# Fitting a nanobody to an SIS domain protein

Let's begin with a glutamine. It sits on a helix of our target, an SIS domain-containing protein from Oscillospiraceae, and its amide can both give and accept hydrogen bonds. Farther along the helix are valines and a glutamate, and alongside run a loop and a strand with accessible backbone.

Here is the target: MLKPGTEAIVNRYCENEPAIAAIHKSLTQAVVVLVETFQRGGKLLVCGNGGSCADADHIVGELVKAFRIERPLDSSFAASLERLGADGKLLAQKLQGGLPAINLGSHTALMTAMDNDVGSEYVFAQQVAAYGQAEDVFLGISTSGNSRNVLLAGKTAKAKGLKTLALTGRTGGEMAEEFDLILCAGAGCTEDVQDLHSKLYHAVCAAVEYELWGD

And here is our starting nanobody: QVQLVESGGGLVQAGGSLRLSCAASGATYSIFTMTWFRQAPGKEREFVAAVNLSNGRTTYLPSVKGRFTISRDNAKNTVYLQMSSLKPEDTAVYYCGGGGTFDATSEEDIDYWGQGTQVTVSS

Co-folded model of the target and the binder:
Amino acid sequence: MLKPGTEAIVNRYCENEPAIAAIHKSLTQAVVVLVETFQRGGKLLVCGNGGSCADADHIVGELVKAFRIERPLDSSFAASLERLGADGKLLAQKLQGGLPAINLGSHTALMTAMDNDVGSEYVFAQQVAAYGQAEDVFLGISTSGNSRNVLLAGKTAKAKGLKTLALTGRTGGEMAEEFDLILCAGAGCTEDVQDLHSKLYHAVCAAVEYELWGD
Amino acid sequence: QVQLVESGGGLVQAGGSLRLSCAASGATYSIFTMTWFRQAPGKEREFVAAVNLSNGRTTYLPSVKGRFTISRDNAKNTVYLQMSSLKPEDTAVYYCGGGGTFDATSEEDIDYWGQGTQVTVSS
Repeated sequence: MLKPGTEAIVNRYCENEPAIAAIHKSLTQAVVVLVETFQRGGKLLVCGNGGSCADADHIVGELVKAFRIERPLDSSFAASLERLGADGKLLAQKLQGGLPAINLGSHTALMTAMDNDVGSEYVFAQQVAAYGQAEDVFLGISTSGNSRNVLLAGKTAKAKGLKTLALTGRTGGEMAEEFDLILCAGAGCTEDVQDLHSKLYHAVCAAVEYELWGD
Repeated sequence: QVQLVESGGGLVQAGGSLRLSCAASGATYSIFTMTWFRQAPGKEREFVAAVNLSNGRTTYLPSVKGRFTISRDNAKNTVYLQMSSLKPEDTAVYYCGGGGTFDATSEEDIDYWGQGTQVTVSS
């Protein structure tokens, strides 16, 4: 069960946005999936094209370090750092509790090699094949829900036993049939869908953080 | 905490139909799949049908495929099992289950159980 404060965060994001309120339950379920993934030692693999690649980077930045509240390090890890001496004590003071997340669109050399050697549509799938483990979760971002390279990565994730989440547009496209949990952003154009995606992943990241570090 | 309440069981003649309902309440965001199981006297509980609550994907026990239809009403947090062409071997207690996995077809995947509803198919 989620903490009351976690549920309150999700509720706040729904209050002023009908398109988000319409998928309130699915948004809450995405929080549960991510909390459970991180609690079992899994990581998030996330990808998207263009503006959705920027969204993937933004999500990474909200998970890997503190977003809204303090994230004290695990006490055992902090103690291990402090035993290293002066630099270790600085690390224990400065580092924040982090949640492991990787944007699959961030490795330019790999992307050009895949485009040249194999085909651009496999660039995300190849990384899921290499990095993905059964305890991990894959998040595909596609405003149309039909981005071929995202769909192929999602299929690869499913074959490896990862749970698959999607941020999509109004209809969900092909991803609605392929992915385990679908967040359909109900807007008519790419830019408006991406604006809704921002609100959705801010809600998810804030709620996940609160569940793990909040009161 | 999630509570699951089944209804719609009863006595029906072979060839007849019944519609079972399973209403979920409480922290329903913790269930990603709702699943029907059944248990005949002296037998182990067996999977009947499942539905993914997000994408609507369904899975069926082969012996009921084509006769049973699982469906969902997410607004009511309710899942239905429409049973048709019922046979005496369908006689069992039917249980609704809810789980945190997307492919919940075994008992190990179920976190919450209903109390069960009796279905009896007479010849």

We number each chain sequentially, without an antibody scheme, which makes our glutamine target Q29. The binder's CDR1 loop lies against its helix, CDR2 follows the target's backbone from F179 to I182, and CDR3 sets a phenylalanine between the two regions.

Every structure and binding effect here comes from computation, not from measurement. Each round edits the best design so far and is compared with it, so try making your own guess as we go.

## Round 1: L53S

Binder L53, in CDR2, has no lasting contact with the target, and we change it to serine. The design ranks higher, and we keep the edit. S53 hydrogen-bonds to target Q29, so the gain probably comes from trading an idle hydrophobic group for a hydroxyl with a partner.

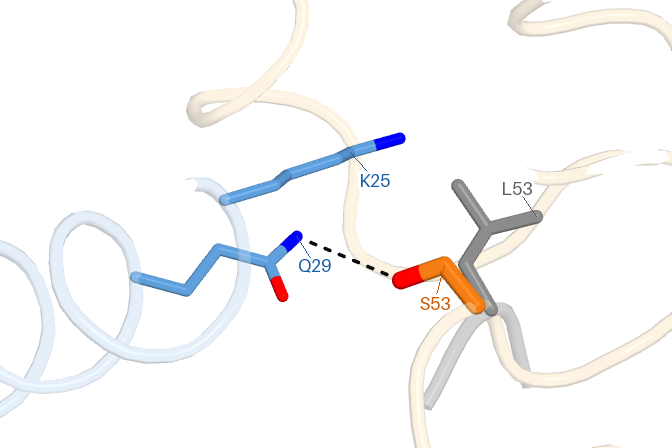
L53S near target K25 and Q29, with the old side chain gray, the new one orange and target residues blue. Each close-up shows one of several predicted models, with close polar atoms joined by dashes; only those that persist from model to model count as bonds in the text.

## Round 2: N55T

Binder N55 hydrogen-bonds to the backbone of target F179. With threonine there, the design ranks higher, and this edit also carries forward. T55 only grazes the target, but binder S54 gains a hydrogen bond to target S26, and binder R57 now bonds to the F179 backbone. Threonine seems to help by letting its neighbors settle.

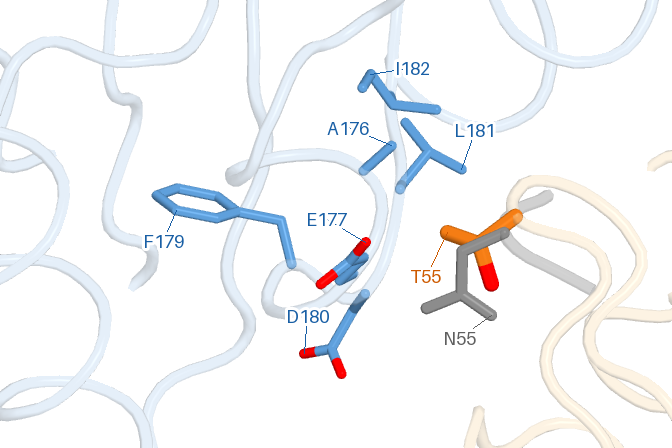
N55T beside target A176, E177 and F179 through I182.

## Round 3: F102D

Over in CDR3, binder F102 rests against target V33, K163, D180 and L181. We try aspartate, and the design ranks far lower. No reliable bound arrangement emerges, so we can only infer the reason: the edit removes a broad nonpolar surface and would put a negative charge near target D180.

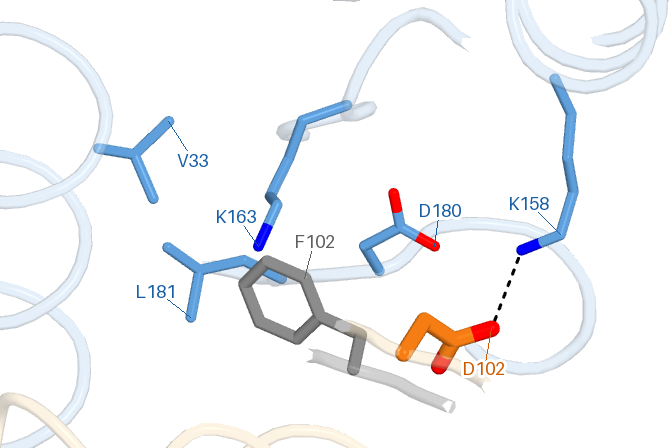
F102D with target V33, K158, K163, D180 and L181.

## Round 4: F32N

Binder F32, in CDR1, covers target Q29, V32 and V33. What about asparagine? It ranks lower. N32 hydrogen-bonds to Q29 but leaves the valines, while binder N77 loses its bond to target K25 and binder F102 slips off target L181. A polar contact apparently cannot repay the lost hydrophobic cover.

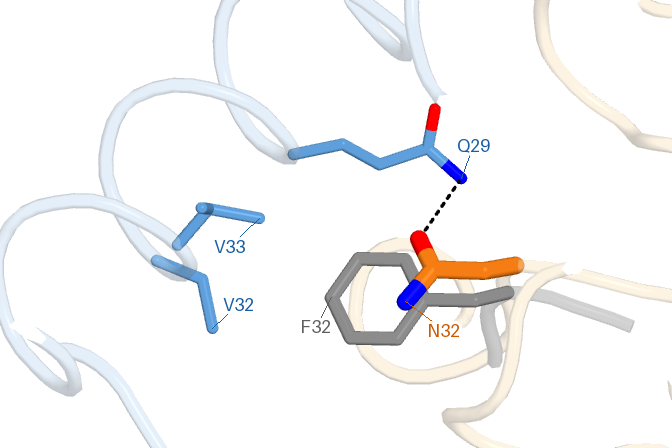
F32N against target Q29, V32 and V33.

## Round 5: Y29R

Binder Y29, also in CDR1, lies against target L2, E7, T28 and V32, hydrogen-bonding to E7 and the L2 backbone. Arginine in its place ranks far lower, and the model cannot place this binder with confidence. Although arginine could in principle pair with E7, its flexible, charged chain is probably a poor fit for this partly nonpolar niche.

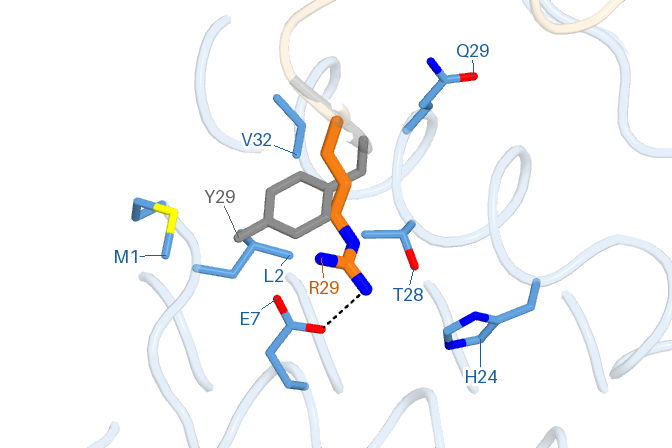
Y29R among target residues including L2, E7, T28 and V32.

## Round 6: S54F

Back in CDR2, binder S54 touches target L181 and hydrogen-bonds to target S26 and the I182 backbone. We substitute phenylalanine. The result ranks far lower, with no trustworthy pose to inspect. The ring cannot make serine's hydrogen bonds, and it is presumably too large for the space.

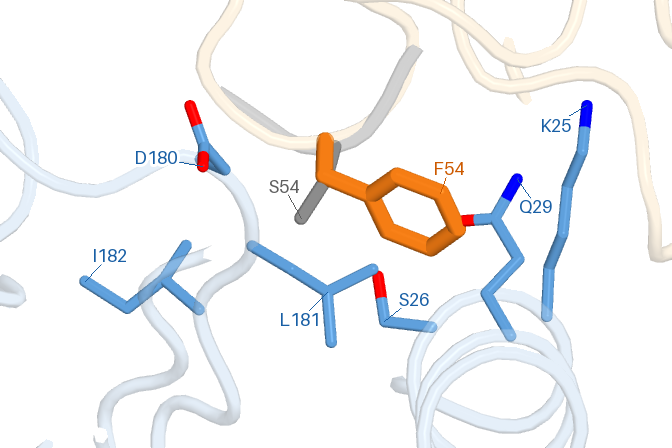
S54F laid onto the earlier design's pose, near target S26, Q29, L181 and I182.

## Round 7: Y29F

Now we remove just the hydroxyl of binder Y29, the residue that bonds to target E7 and the L2 backbone. The design ranks far lower. The ring still meets target L2, T28 and V32, but the hydrogen bonds vanish, and binder A27 leaves target M1. That points to the hydroxyl as a key part of this anchor.

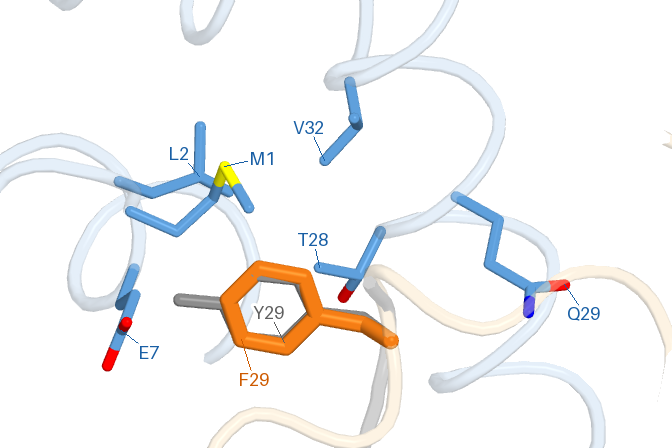
Y29F with target M1, L2, E7, T28, Q29 and V32.

## Round 8: N52D

Binder N52, in CDR2, hydrogen-bonds to the backbone of target D180. Aspartate, nearly the same shape, ranks lower. D52 only brushes D180, and binder S54 loses its bond to target S26. The likely trouble is that we have exchanged a hydrogen-bond donor for a negative charge beside an acidic residue.

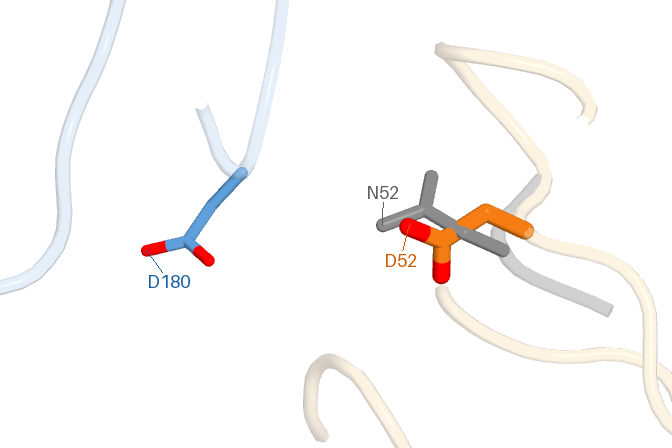
N52D next to target D180.

## Round 9: F32Y

We add a hydroxyl to binder F32, the ring over target Q29, V32 and V33. The design ranks about the same, so phenylalanine stays. Y32 keeps Q29 and V33, and the backbone of binder Y29 gains a bond to target Q29. But binder A27, S53 and N77 lose their contacts, so gains and losses may roughly cancel.

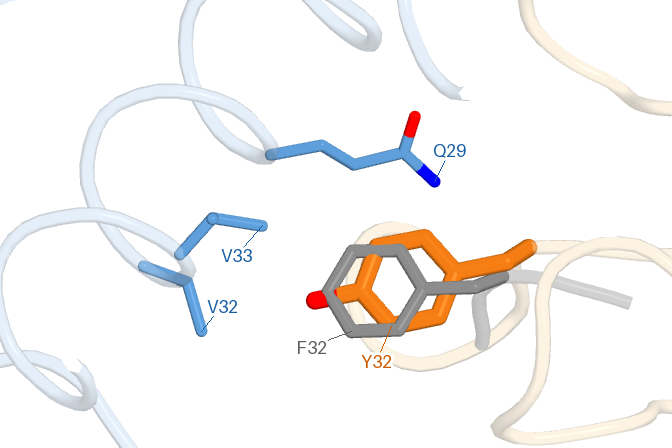
F32Y over target Q29, V32 and V33.

## Round 10: G100R

Binder G100, in CDR3, makes no persistent contact with the target. Putting arginine here gives a design that ranks higher and becomes the best design so far. R100 forms a salt bridge with target E36, the likeliest source of the gain. Elsewhere, binder N74 meets target K25, while binder A27 leaves target M1.

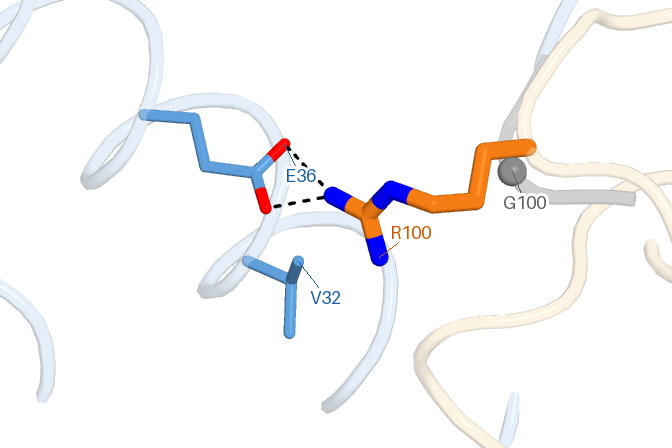
G100R near target V32 and E36.

## Round 11: S54T

We return to binder S54, which touches target L181 and bonds to S26 and the I182 backbone. Threonine adds a methyl group, and it ranks far lower. T54 keeps the L181 contact and the I182 bond, but now touches S26 without bonding to it, and binder N74 leaves target K25. Even a methyl seems enough to disturb the hydroxyl's placement.

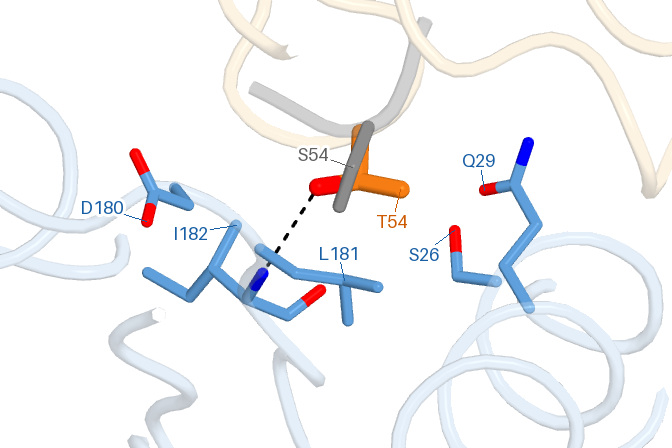
S54T among target S26, Q29, D180, L181 and I182.

## Round 12: S30I

Binder S30, in CDR1, has no regular partner on the target, and we make it isoleucine. This ranks higher, and we carry it forward. I30 has no regular partner either, although binder A27 regains target M1. The contacts do not clearly explain this result.

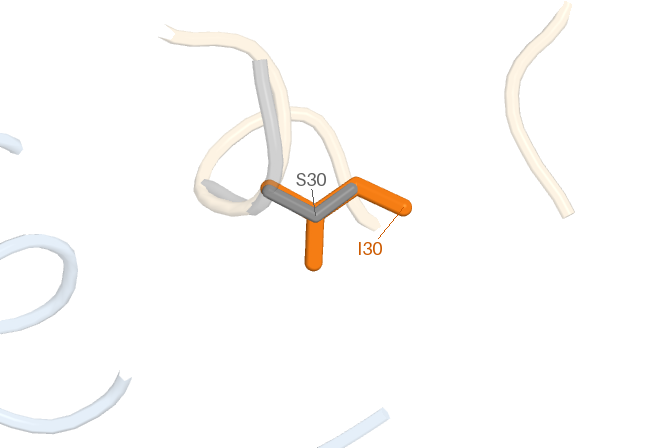
S30I, with no target residue close enough to draw.

## Round 13: R57S

By now binder R57, in CDR2, leans on target E177 and hydrogen-bonds to the backbone of A176, E177 and F179. Shorten it to serine, and the design ranks lower. S57 makes no lasting contact, though binder F32 picks up target V32. Serine probably cannot reach the backbone carbonyls at this helix end.

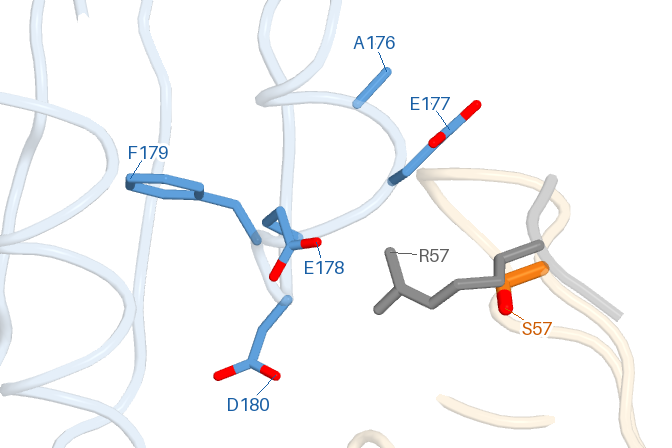
R57S beside target A176 through D180.

## Round 14: T55D

Binder T55 now rests against target I182, and we try aspartate. The design ranks far lower. D55 only skims target A176 and F179. Binder N52 loses its bond to the target D180 backbone, and binder S54 loses target S26 and L181, although binder I30 and F32 gain target V32. A negative charge near this acidic stretch plausibly pushes CDR2 out of place.

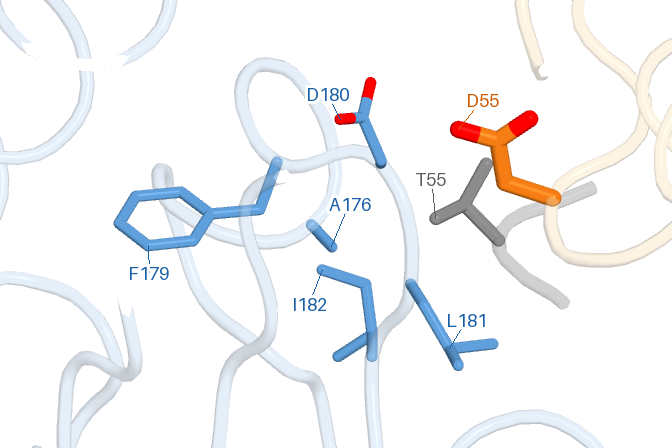
T55D with target A176 and F179 through I182.

## Round 15: Y29Q

Recall that binder Y29 fits against target L2, E7, T28 and V32, bonding to E7 and the L2 backbone. With glutamine, the design ranks lower. The new side chain keeps a bond to E7 and touches T28 and V32, but loses L2. Keeping E7 may be why the drop is milder than with phenylalanine or arginine.

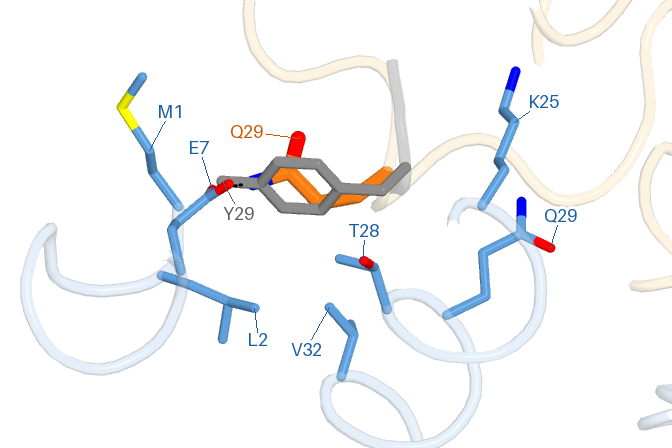
Y29Q near target residues including L2, E7, T28 and V32.

## Round 16: T55P

Next we put proline in place of binder T55, which touches target I182. It ranks far lower. P55 meets target A176 and I182, and new backbone bonds link binder Y29 to target Q29 and binder S54 to target I182. Yet, as with aspartate, binder N52 loses target D180, and S54 loses target S26 and L181. Proline's constrained backbone probably misplaces these neighbors.

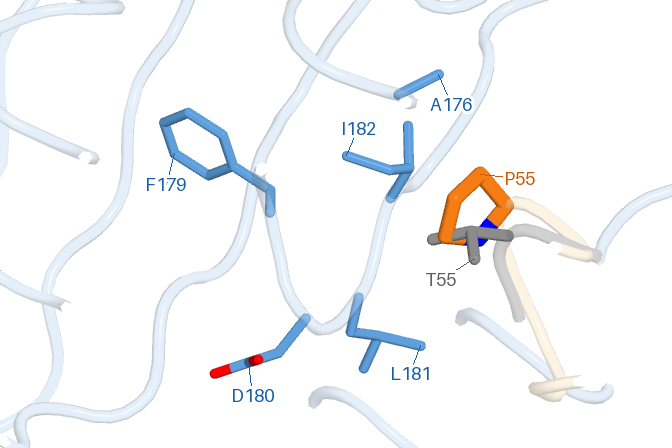
T55P alongside target A176 and F179 through I182.

## Round 17: R57T

Binder R57 bonds to the target backbone at A176, E177 and F179, and this time we substitute threonine. The design ranks lower. T57 scarcely reaches A176, while binder F32 again gains target V32. As with serine, a short hydroxyl side chain seems unable to replace arginine's long reach.

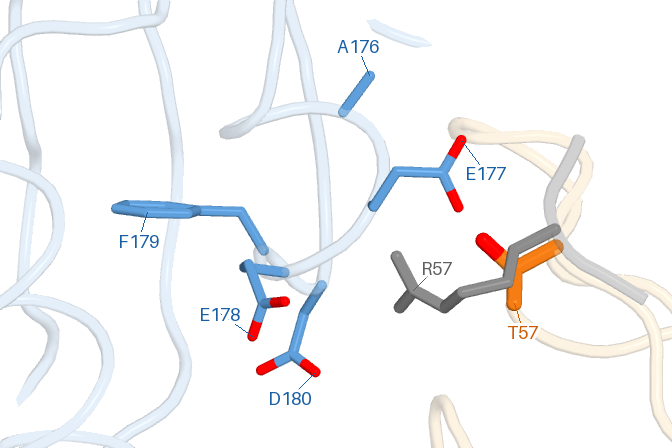
R57T beside target A176 through D180.

## Round 18: Y29L

We give leucine the place of binder Y29, in the niche formed by target L2, E7, T28 and V32. This ranks far lower. Binder L29 touches T28, and its backbone bonds to target Q29, but L2, E7 and V32 are lost. Hydrophobic bulk alone appears insufficient here.

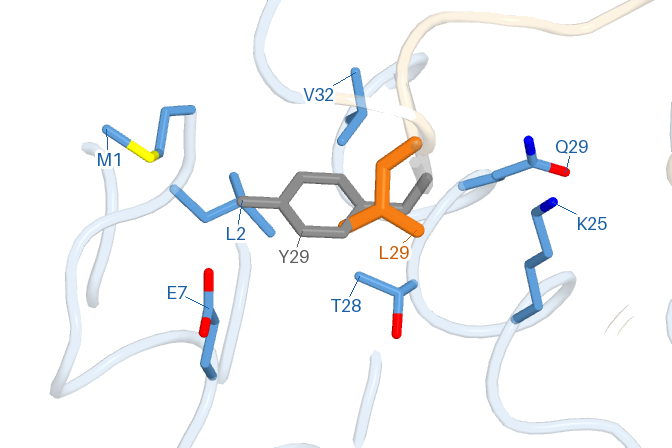
Y29L near target residues including L2, E7, T28, Q29 and V32.

## L53S, N55T, G100R and S30I together

The best design overall comes from round 12 and carries these four edits. It ranks far higher than the start, and its interface is predicted with confidence.

Here is its sequence: QVQLVESGGGLVQAGGSLRLSCAASGATYIIFTMTWFRQAPGKEREFVAAVNSSTGRTTYLPSVKGRFTISRDNAKNTVYLQMSSLKPEDTAVYYCGGGRTFDATSEEDIDYWGQGTQVTVSS

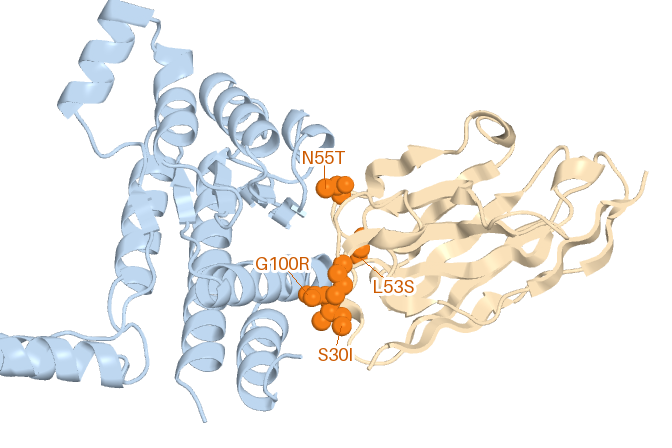
The whole final complex, with the target pale blue, the binder pale orange and the side chains changed by S30I, L53S, N55T and G100R as orange spheres.

So what does this target want? The predictions favor aromatic anchors. At binder position 29 they prefer tyrosine, whose ring covers the helix while its hydroxyl reaches target E7 and the L2 backbone. Position 32 takes phenylalanine or tyrosine over target Q29 and V33. Position 102 favors phenylalanine near target L181, though aspartate is our only comparison.

In CDR2, they favor well-placed hydrogen bonds: asparagine at 52 for the target D180 backbone, serine at 53 for target Q29, serine at 54 for target S26 and I182, and arginine at 57 for the target backbone around E177. Threonine at 55 seems to support that network. In CDR3, arginine at 100 complements target E36. Isoleucine at binder position 30 is favored too, for unclear reasons.

The predictions argue against aspartate at binder positions 52, 55 and 102, all near target D180. They also disfavor extra bulk at 54, proline at 55, short side chains at 57, and giving up either an anchoring ring or the hydroxyl of binder Y29.